The target is the PRC barrel domain of ribosome maturation factor RimM from Clavibacter sepedonicus.

Target sequence: PDAWYDHQLVGLKVLRDGVEVGTVSLVDHFPAQDLLHVDTPSGTVLVPFVQAIVPSVDVEAGTLVITPPLGL

Starting antibody Fv, with heavy (HC) and light (LC) chains each numbered sequentially: VH: QVQLVQSGAEVRKPGASVTVSCKTSGYTLTDFPLVWVRQAPGQGLEWMGVINTYSGRTYFAQKFKGRVTLTRDTSTSTVFMELSSLRSDDTAIYYCARDAYDFVGDIATTTMDFWGQGTLVTVSS VL: DIVMTQSPLSLPVTPGEAASISCRSSQSLVYSNGNSYLDWYLQKPGQSPQLLIYLASRRFTGVPHRFSGSGSGTEFTLKISRVEAEDVGVYYCMQHLSTLTFGQGTKVEIK

Folding the sequences together gives this model.
Amino acid sequence: PDAWYDHQLVGLKVLRDGVEVGTVSLVDHFPAQDLLHVDTPSGTVLVPFVQAIVPSVDVEAGTLVITPPLGL
Amino acid sequence: QVQLVQSGAEVRKPGASVTVSCKTSGYTLTDFPLVWVRQAPGQGLEWMGVINTYSGRTYFAQKFKGRVTLTRDTSTSTVFMELSSLRSDDTAIYYCARDAYDFVGDIATTTMDFWGQGTLVTVSS
Amino acid sequence: DIVMTQSPLSLPVTPGEAASISCRSSQSLVYSNGNSYLDWYLQKPGQSPQLLIYLASRRFTGVPHRFSGSGSGTEFTLKISRVEAEDVGVYYCMQHLSTLTFGQGTKVEIK
């Protein structure tokens, strides 16, 4: 399967629009959902680990890309 | 437009297995987790489990651990729920539902915004 | 393991009047972000459930504003300000803080 282990995700640099915005500090397995904890200069942001929000993960490059959702 | 279309009704004997499929359209399967909920005749709703369609990770209600398998096929935008060792009290309508989320700097939820039409599984001897 | 208890279980209403449904959880539904992880669903006769309210008070897109949710922690209320014939069905609250559990349902009928 295409699953990532937590240790592969923790420490990745988080990019938004090509700009580094933070680092993954923890993968929280909230009941029935995976959340990435992204440490930013203004605090920790919780990011749903789904393709719409995290379109790419590059463990070799040490990076992970996020895009904001449109919301509900 | 978002649609979740489930496979047709099934009849099984106790001890057998059943697989219900949930084919999605109108969005990318891996963008939203899928939740499975069932409803026995005349009864309320009961959560069975969820699959993160991007990571492949699954979570199950305690009651169903060991009997439920959730898989996805991204090439056909389809999720499969297999329930094994069927009993008569597994007779129910089985629903798949899309897990919506709200990214406002707060947190994702397990909030089911679109539901399949339901699949009746009847287990009788 | 969080038990969700709804009241009443049956609610006959006259069209045009208000209706109120209560939902109580055995544990607080508040997460560290301050939100209460409680949603409301309506299942109309012969249909799949549909989302009405999420995170206690947020109205889902397209849901008429006669529906409103309130409450926090362990006690929650769904109100319908003026019930219409199309509002009949079974209303379920659901927590999603720790696994997912539904209330027993409240059947709303026109009397």

None of these antibodies was made or assayed; all structures and effects on binding are computed predictions.

## Mutant 1

HC Tyr54→Val/Tyr101→Val was predicted to be deleterious. In the parent sequence, HC Tyr54 in CDR-H2 lay against target Trp4, Phe49, Val50 and Gln51 and hydrogen-bonded to the backbone of target Val54. HC Tyr101 in CDR-H3 rested on target Val50 and Ile53. Valine has much less reach and no hydroxyl, but the mutant could not be placed reliably, and neither mutation could be blamed alone.

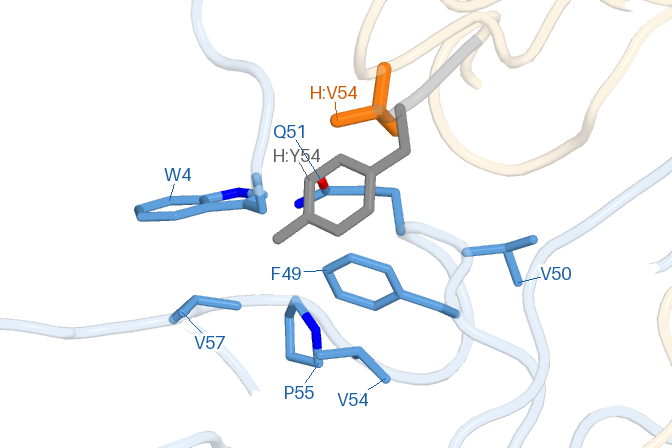
HC Tyr54→Val near target Trp4, Phe49, Val50 and Gln51, with the old side chain gray, the new one orange and target residues blue. Throughout, dashed lines are the polar contacts of just the one model drawn; the text goes by what most predictions agree on, which may be fewer bonds.

## Mutant 2

HC Tyr54→His/Phe103→Ile was a poorer predicted binder. HC Phe103 in CDR-H3 had covered a nonpolar patch of target Val47, Pro48 and Pro69. Histidine offers a smaller, more polar ring than tyrosine, and isoleucine lacks phenylalanine's flat face. Either might have loosened the packing, though no dependable pose emerged to show it.

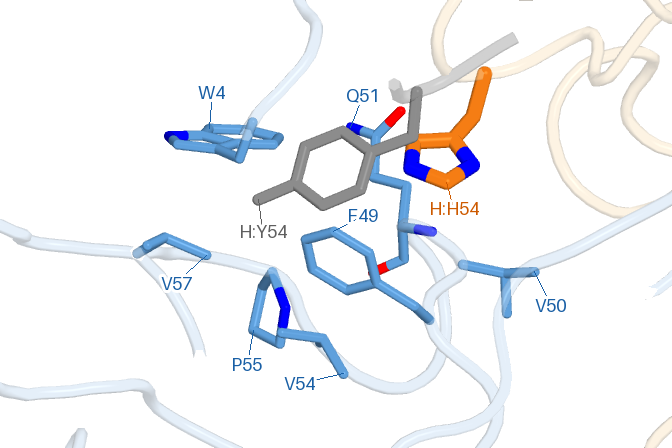
HC Tyr54→His beside target Trp4, Phe49, Val50 and Gln51.

## Mutant 3

Predicted affinity decreased with HC Ala100→Trp/LC Tyr37→Phe. HC Ala100 in CDR-H3 had no consistent target contact, while LC Tyr37 in CDR-L1 leaned on target Phe30. The mutant's position was uncertain, so crowding by tryptophan and loss of the tyrosine hydroxyl both remained possible causes.

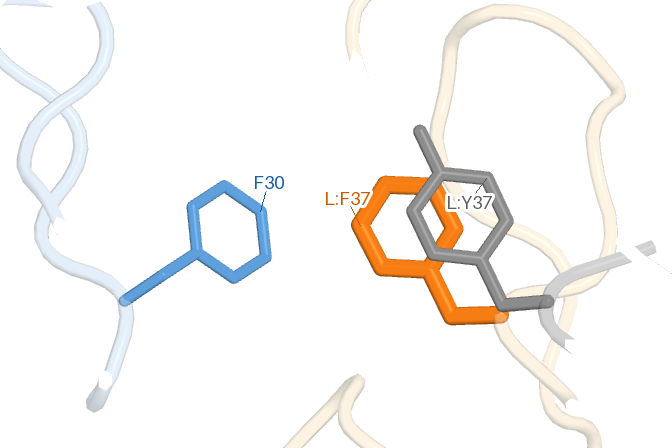
LC Tyr37→Phe next to target Phe30.

## Mutant 4

LC His96→Gly was predicted to be neutral and was not kept. This CDR-L3 histidine had no stable hold on the target, and glycine only grazed target Phe30 and Pro31. Elsewhere, HC Arg57 gained a hydrogen bond to the target Trp4 backbone and HC Thr110 met target Phe30, while HC Ala108 left target Pro48. The histidine appeared dispensable.

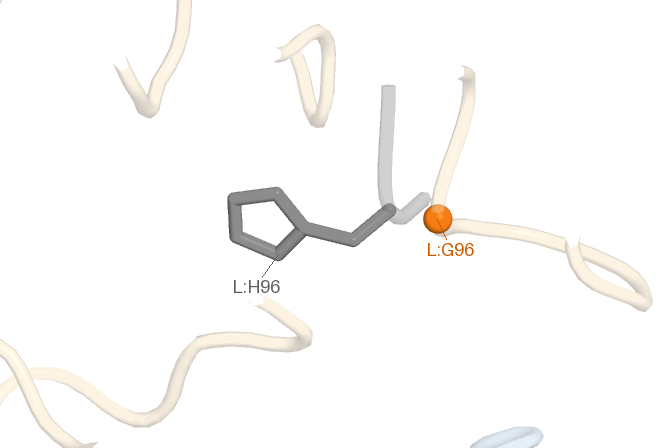
LC His96→Gly, with no target residue near enough to be drawn.

## Mutant 5

HC Arg57→Tyr, in CDR-H2, left predicted affinity about the same. Arginine had lain against target His29; tyrosine kept that contact and added target Asp34, while HC Tyr101 lost target Ile53. Both side chains have flat groups suited to lying against histidine, which may explain the tolerance. The parent sequence was retained.

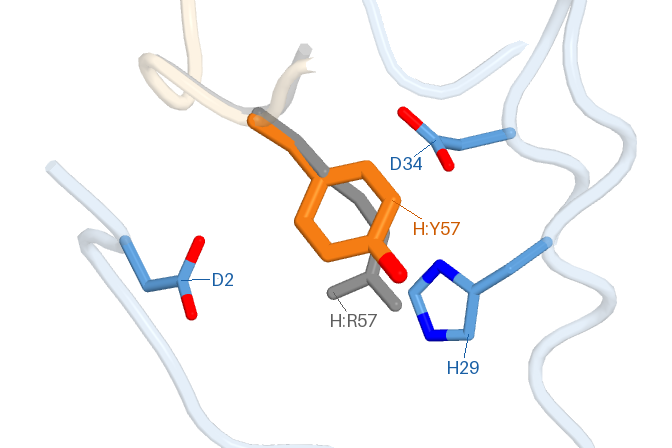
HC Arg57→Tyr with target Asp2, His29 and Asp34.

## Mutant 6

With HC Thr30→Gln/Asp102→Pro, predicted affinity was lower. HC Thr30 in CDR-H1 had held target Gln51 through packing and hydrogen bonds, including one between their backbones. HC Asp102 had only brushed target Gly71. A longer residue at 30 could disturb that close fit, and proline could constrain CDR-H3, but the modelled complex was too uncertain to decide.

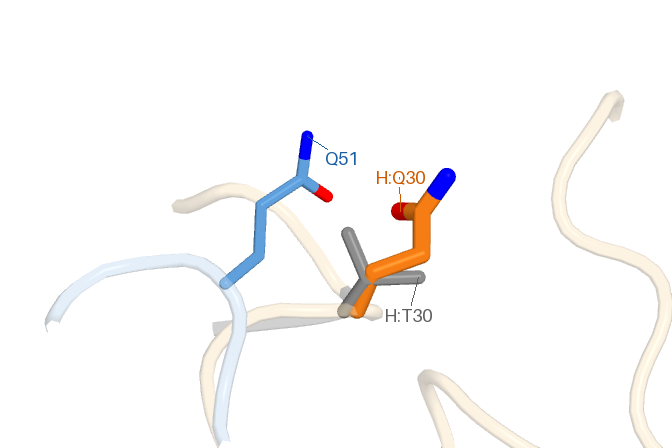
HC Thr30→Gln near target Gln51, with the mutant laid onto the parent's pose.

## Mutant 7

HC Asp31→Gly/Tyr54→Asn was predicted to be deleterious. HC Asp31 in CDR-H1 had contacted target Gln51 and Ala52 and hydrogen-bonded to the latter's backbone. The mutations removed its side chain and the ring of HC Tyr54, plausibly stripping support from target residues 49–52. No trustworthy pose was obtained.

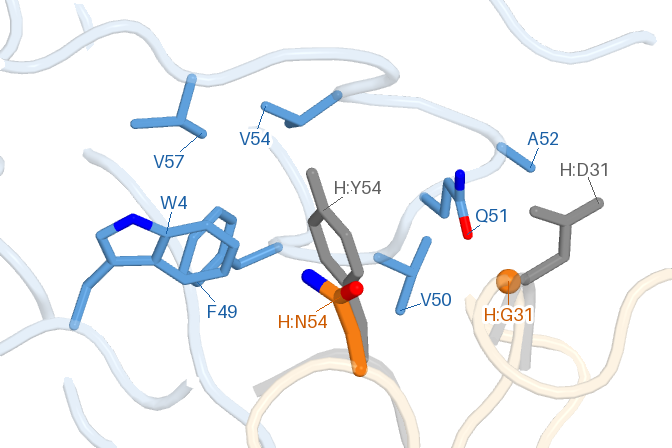
HC Asp31→Gly/Tyr54→Asn laid onto the parent's pose, near target Trp4, Phe49, Gln51 and Ala52.

## Mutant 8

HC Asp99→Val/LC Leu97→Ile was a better predicted binder and became the parent sequence. HC Asp99 in CDR-H3 had been marginally in touch with target Ala32 and Gln33, as had LC Leu97 in CDR-L3 with target Phe30. Neither replacement made a lasting contact, so contacts did not explain the gain. Removing a poorly partnered charge may have helped, but the mutations were not separated.

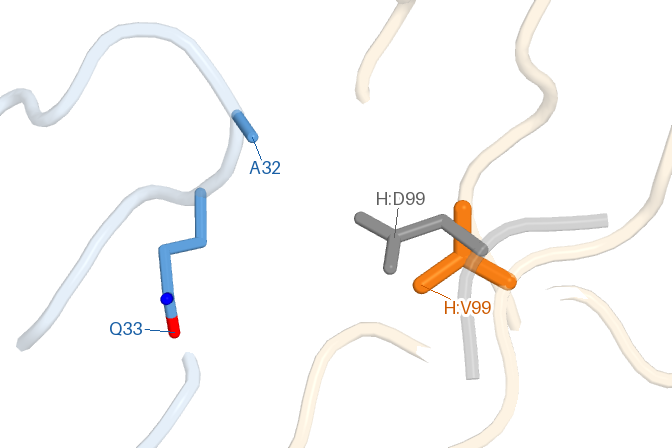
HC Asp99→Val beside target Ala32 and Gln33.

## Mutant 9

On its own, HC Tyr54→Arg sharply decreased predicted affinity. The tyrosine had nestled among target Trp4, Phe49, Val50, Gln51 and Val54, hydrogen-bonding to the last one's backbone; with arginine, no convincing pose was found. This single mutation isolated the position's importance. The largely nonpolar site probably suits a broad, neutral ring better than a flexible, charged side chain.

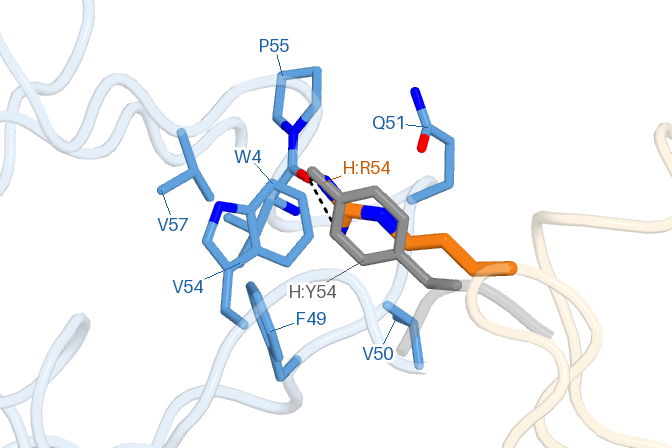
HC Tyr54→Arg among target Trp4, Phe49, Val50, Gln51 and Val54.

## Mutant 10

HC Tyr54→Arg/Tyr101→Leu was a far poorer predicted binder. HC Tyr101 had rested on target Pro48 and Val50 in this parent, and the mutant could not be positioned reliably. Since the arginine alone had caused a large predicted loss, little could be learned about leucine at 101.

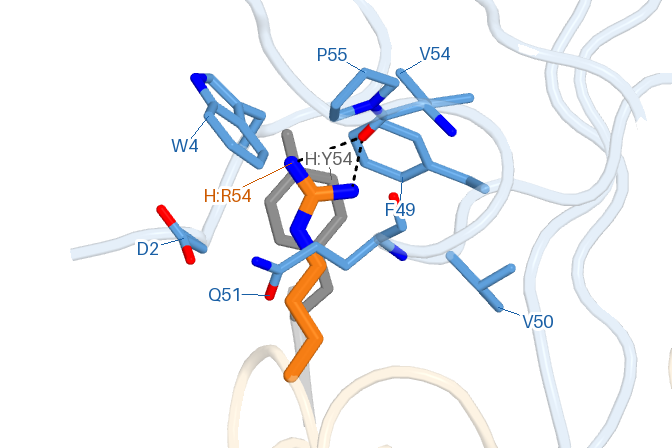
HC Tyr54→Arg with target Asp2, Trp4, Phe49, Val50 and Gln51.

## Mutant 11

HC Asp106→Asn, in CDR-H3, was predicted to be beneficial and was carried forward. Aspartate had shared a backbone hydrogen bond with target Leu46, whereas asparagine only skimmed target Leu46, Pro48 and Pro69. HC Arg57 gained a salt bridge to target Asp34, and HC Thr110 a hydrogen bond to the target Pro31 backbone. HC Phe103 and Ile107 lost target Pro48 and Leu35, respectively. A neutral amide may be easier than a carboxylate to accommodate beside this nonpolar patch.

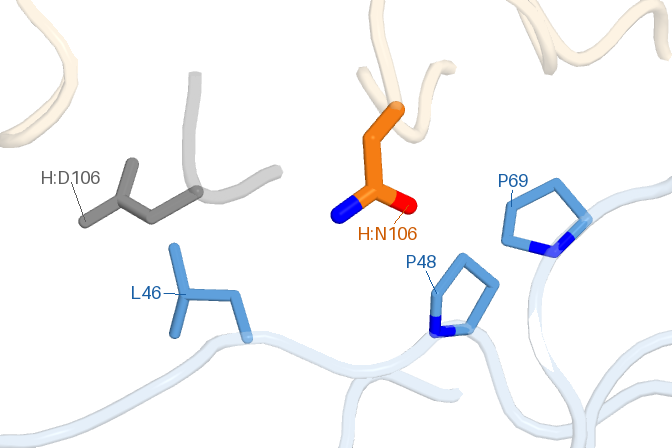
HC Asp106→Asn near target Leu46, Pro48 and Pro69, with the old binder laid onto the new pose.

## Mutant 12

Predicted affinity increased with HC Tyr59→Asn/LC His96→Gly, giving a new parent sequence. HC Tyr59 in CDR-H2 had covered target His29 and Phe30, while asparagine scarcely reached target Pro31. LC position 96 stayed at the fringe of target Phe30 and Pro31.

HC Arg57 traded bonds to target Asp6 and the Trp4 backbone for a hydrogen bond to target His29. HC Pro33 and Val99 gained target Gln33 and Ala32, respectively, and HC Phe103 lost target Ile53. Smaller residues may have let the loops settle differently. The glycine had been neutral alone, but in another parent, so the credit remained uncertain.

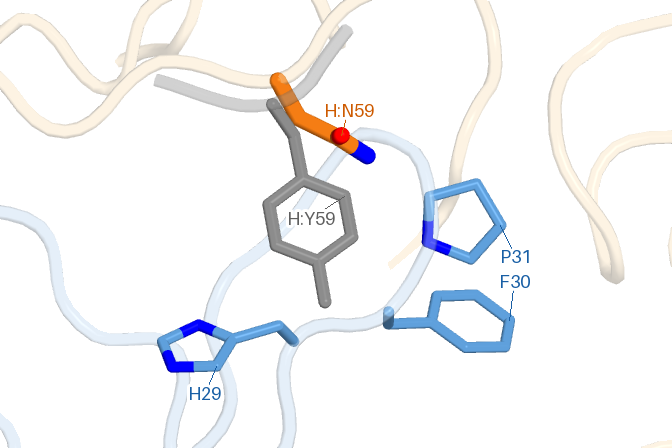
HC Tyr59→Asn beside target His29, Phe30 and Pro31.

## Mutant 13

HC Thr30→Ser made no appreciable difference to predicted affinity and was not adopted. Serine reproduced threonine's packing and hydrogen bonds with target Gln51. Both are small and carry a hydroxyl, suggesting that threonine's extra methyl group contributed little.

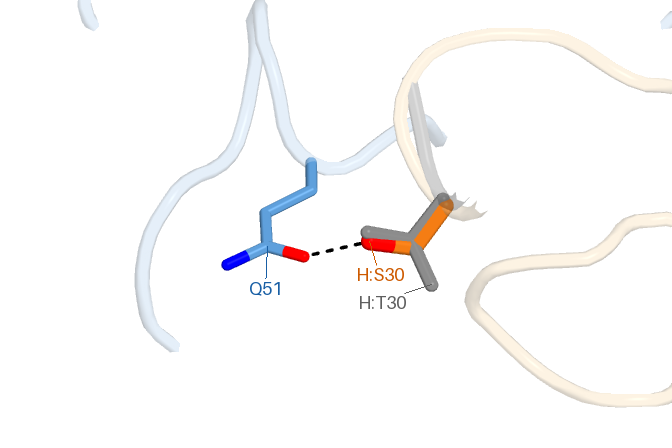
HC Thr30→Ser next to target Gln51.

## Mutant 14

HC Ala100→Tyr/LC Tyr37→Phe had lower predicted affinity. HC Ala100 now hydrogen-bonded through its backbone to target Gln33, whereas tyrosine made only glancing contact there. LC Phe37 preserved the packing on target Phe30. Bulk at HC 100 may have displaced the loop, consistent with mutant 3, but both mutants also lacked the LC Tyr37 hydroxyl.

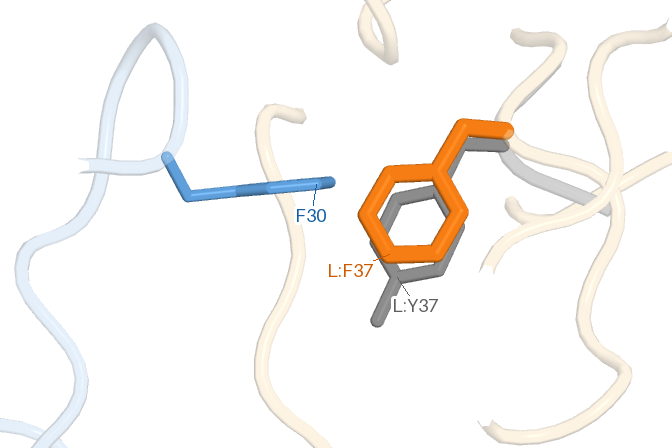
LC Tyr37→Phe against target Phe30.

## Mutant 15

For HC Tyr54→Arg/LC Thr99→Asp, predicted affinity was much lower. Arginine kept most of tyrosine's contacts, including the bond to the target Val54 backbone. It lost packing on that valine and added a hydrogen bond to target Gln51. Meanwhile, HC Thr30 lost its packing and a hydrogen bond with target Gln51, and HC Arg57 lost a backbone bond to target Asp2. LC position 99 in CDR-L3 remained just within reach of target Pro31. Similar contacts apparently did not make arginine a substitute for the neutral ring.

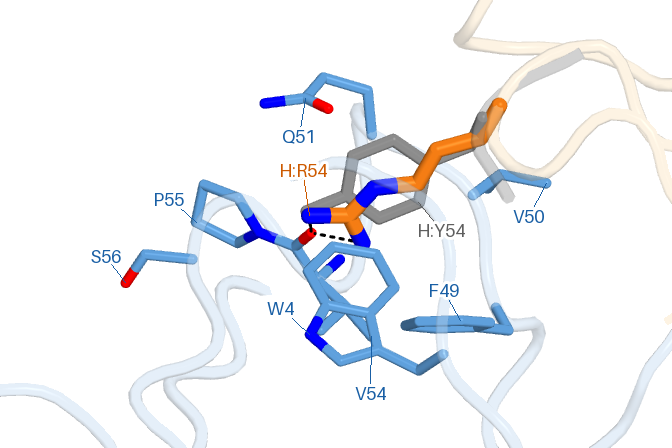
HC Tyr54→Arg near target Trp4, Phe49, Val50, Gln51 and Val54.

## Mutant 16

HC Tyr54→Asn/LC Tyr31→Gln was predicted to be strongly deleterious. LC Tyr31 in CDR-L1 had hydrogen-bonded to target Asp28 and lain against target Phe30 and Leu35. Amides can hydrogen-bond but lack a ring's nonpolar surface, so packing may have suffered here and at HC 54. With no reliable pose, their shares were unresolved.

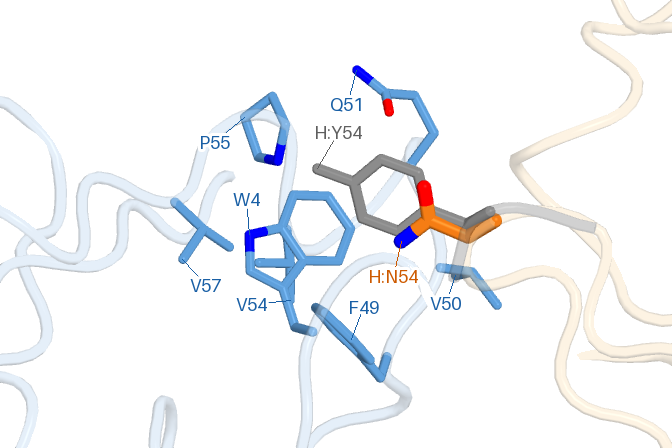
HC Tyr54→Asn among target Trp4, Phe49, Val50 and Gln51.

## Mutant 17

Predicted affinity was higher with HC Tyr101→Met/Ala108→Val, and both CDR-H3 mutations were kept. Tyrosine had contacted target Pro48 and Pro69; methionine lay across target Gln33, Pro48 and Val50. Alanine had touched target Gln33, while valine reached target Phe30 and Leu35. HC Phe103 shifted from target Pro69 to Ala52 and Ile53, HC Val99 lost target Gln33, and LC Tyr31 lost target Leu35. Flexible methionine and the larger valine may together have fitted this mostly nonpolar surface more closely.

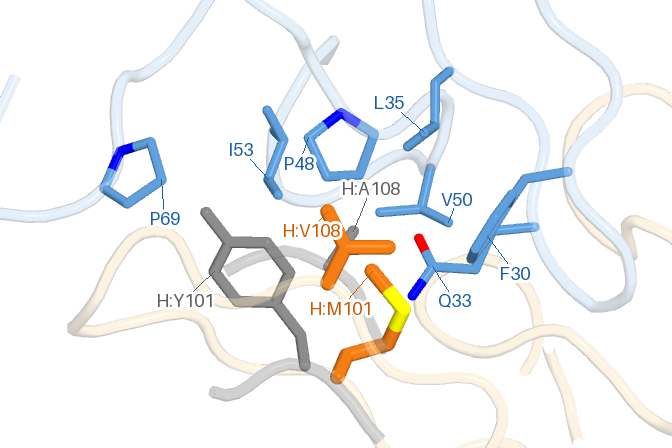
HC Tyr101→Met/Ala108→Val with target Phe30, Gln33, Leu35, Pro48 and Val50.

## The resulting design

Mutant 17 was the best design, a far better predicted binder than the start, with a confidently modelled interface. It carried HC Tyr59→Asn/Asp99→Val/Tyr101→Met/Asp106→Asn/Ala108→Val and LC His96→Gly/Leu97→Ile.

Final sequence: VH: QVQLVQSGAEVRKPGASVTVSCKTSGYTLTDFPLVWVRQAPGQGLEWMGVINTYSGRTNFAQKFKGRVTLTRDTSTSTVFMELSSLRSDDTAIYYCARVAMDFVGNIVTTTMDFWGQGTLVTVSS VL: DIVMTQSPLSLPVTPGEAASISCRSSQSLVYSNGNSYLDWYLQKPGQSPQLLIYLASRRFTGVPHRFSGSGSGTEFTLKISRVEAEDVGVYYCMQGISTLTFGQGTKVEIK

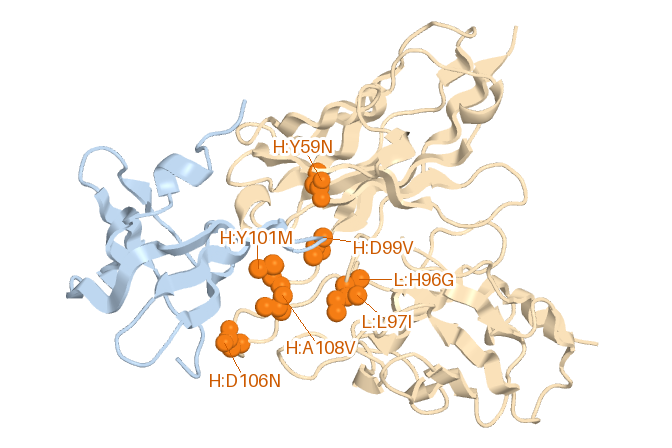
The final complex, with the target pale blue, the binder pale orange and side chains that differ from the start as orange spheres.

## What the target wants

The predictions favored tyrosine at HC 54, against target Trp4, Phe49, Val50, Gln51 and Val54. Beside it, they favored a small hydroxyl residue at HC 30 for target Gln51. The final model also used hydrogen bonds from HC Asp31 to the target Ala52 backbone and from HC Asn52 to target Asp34 and the Phe49 backbone. HC Arg57 engaged target His29 and Asp34, although tyrosine had been tolerated there.

In CDR-H3, the predictions favored uncharged, mostly nonpolar side chains: HC Val99 on target Ala32, Met101 on target Pro48 and Val50, Phe103 on target Ala52 and Ile53, and Val108 on target Phe30 and Leu35. HC Thr110 and the rings of LC Tyr31 and Tyr37 also surrounded target Phe30. Asparagine was preferred to aspartate at HC 106, the only gain traced to a single mutation.

The predictions argued most clearly against replacing HC Tyr54, especially with arginine. On the weaker evidence of paired mutations, they also discouraged bulky rings at HC 100, aspartate at HC 99, and stripping side chains or rings from the contacts at HC 31, HC 103 and LC 31.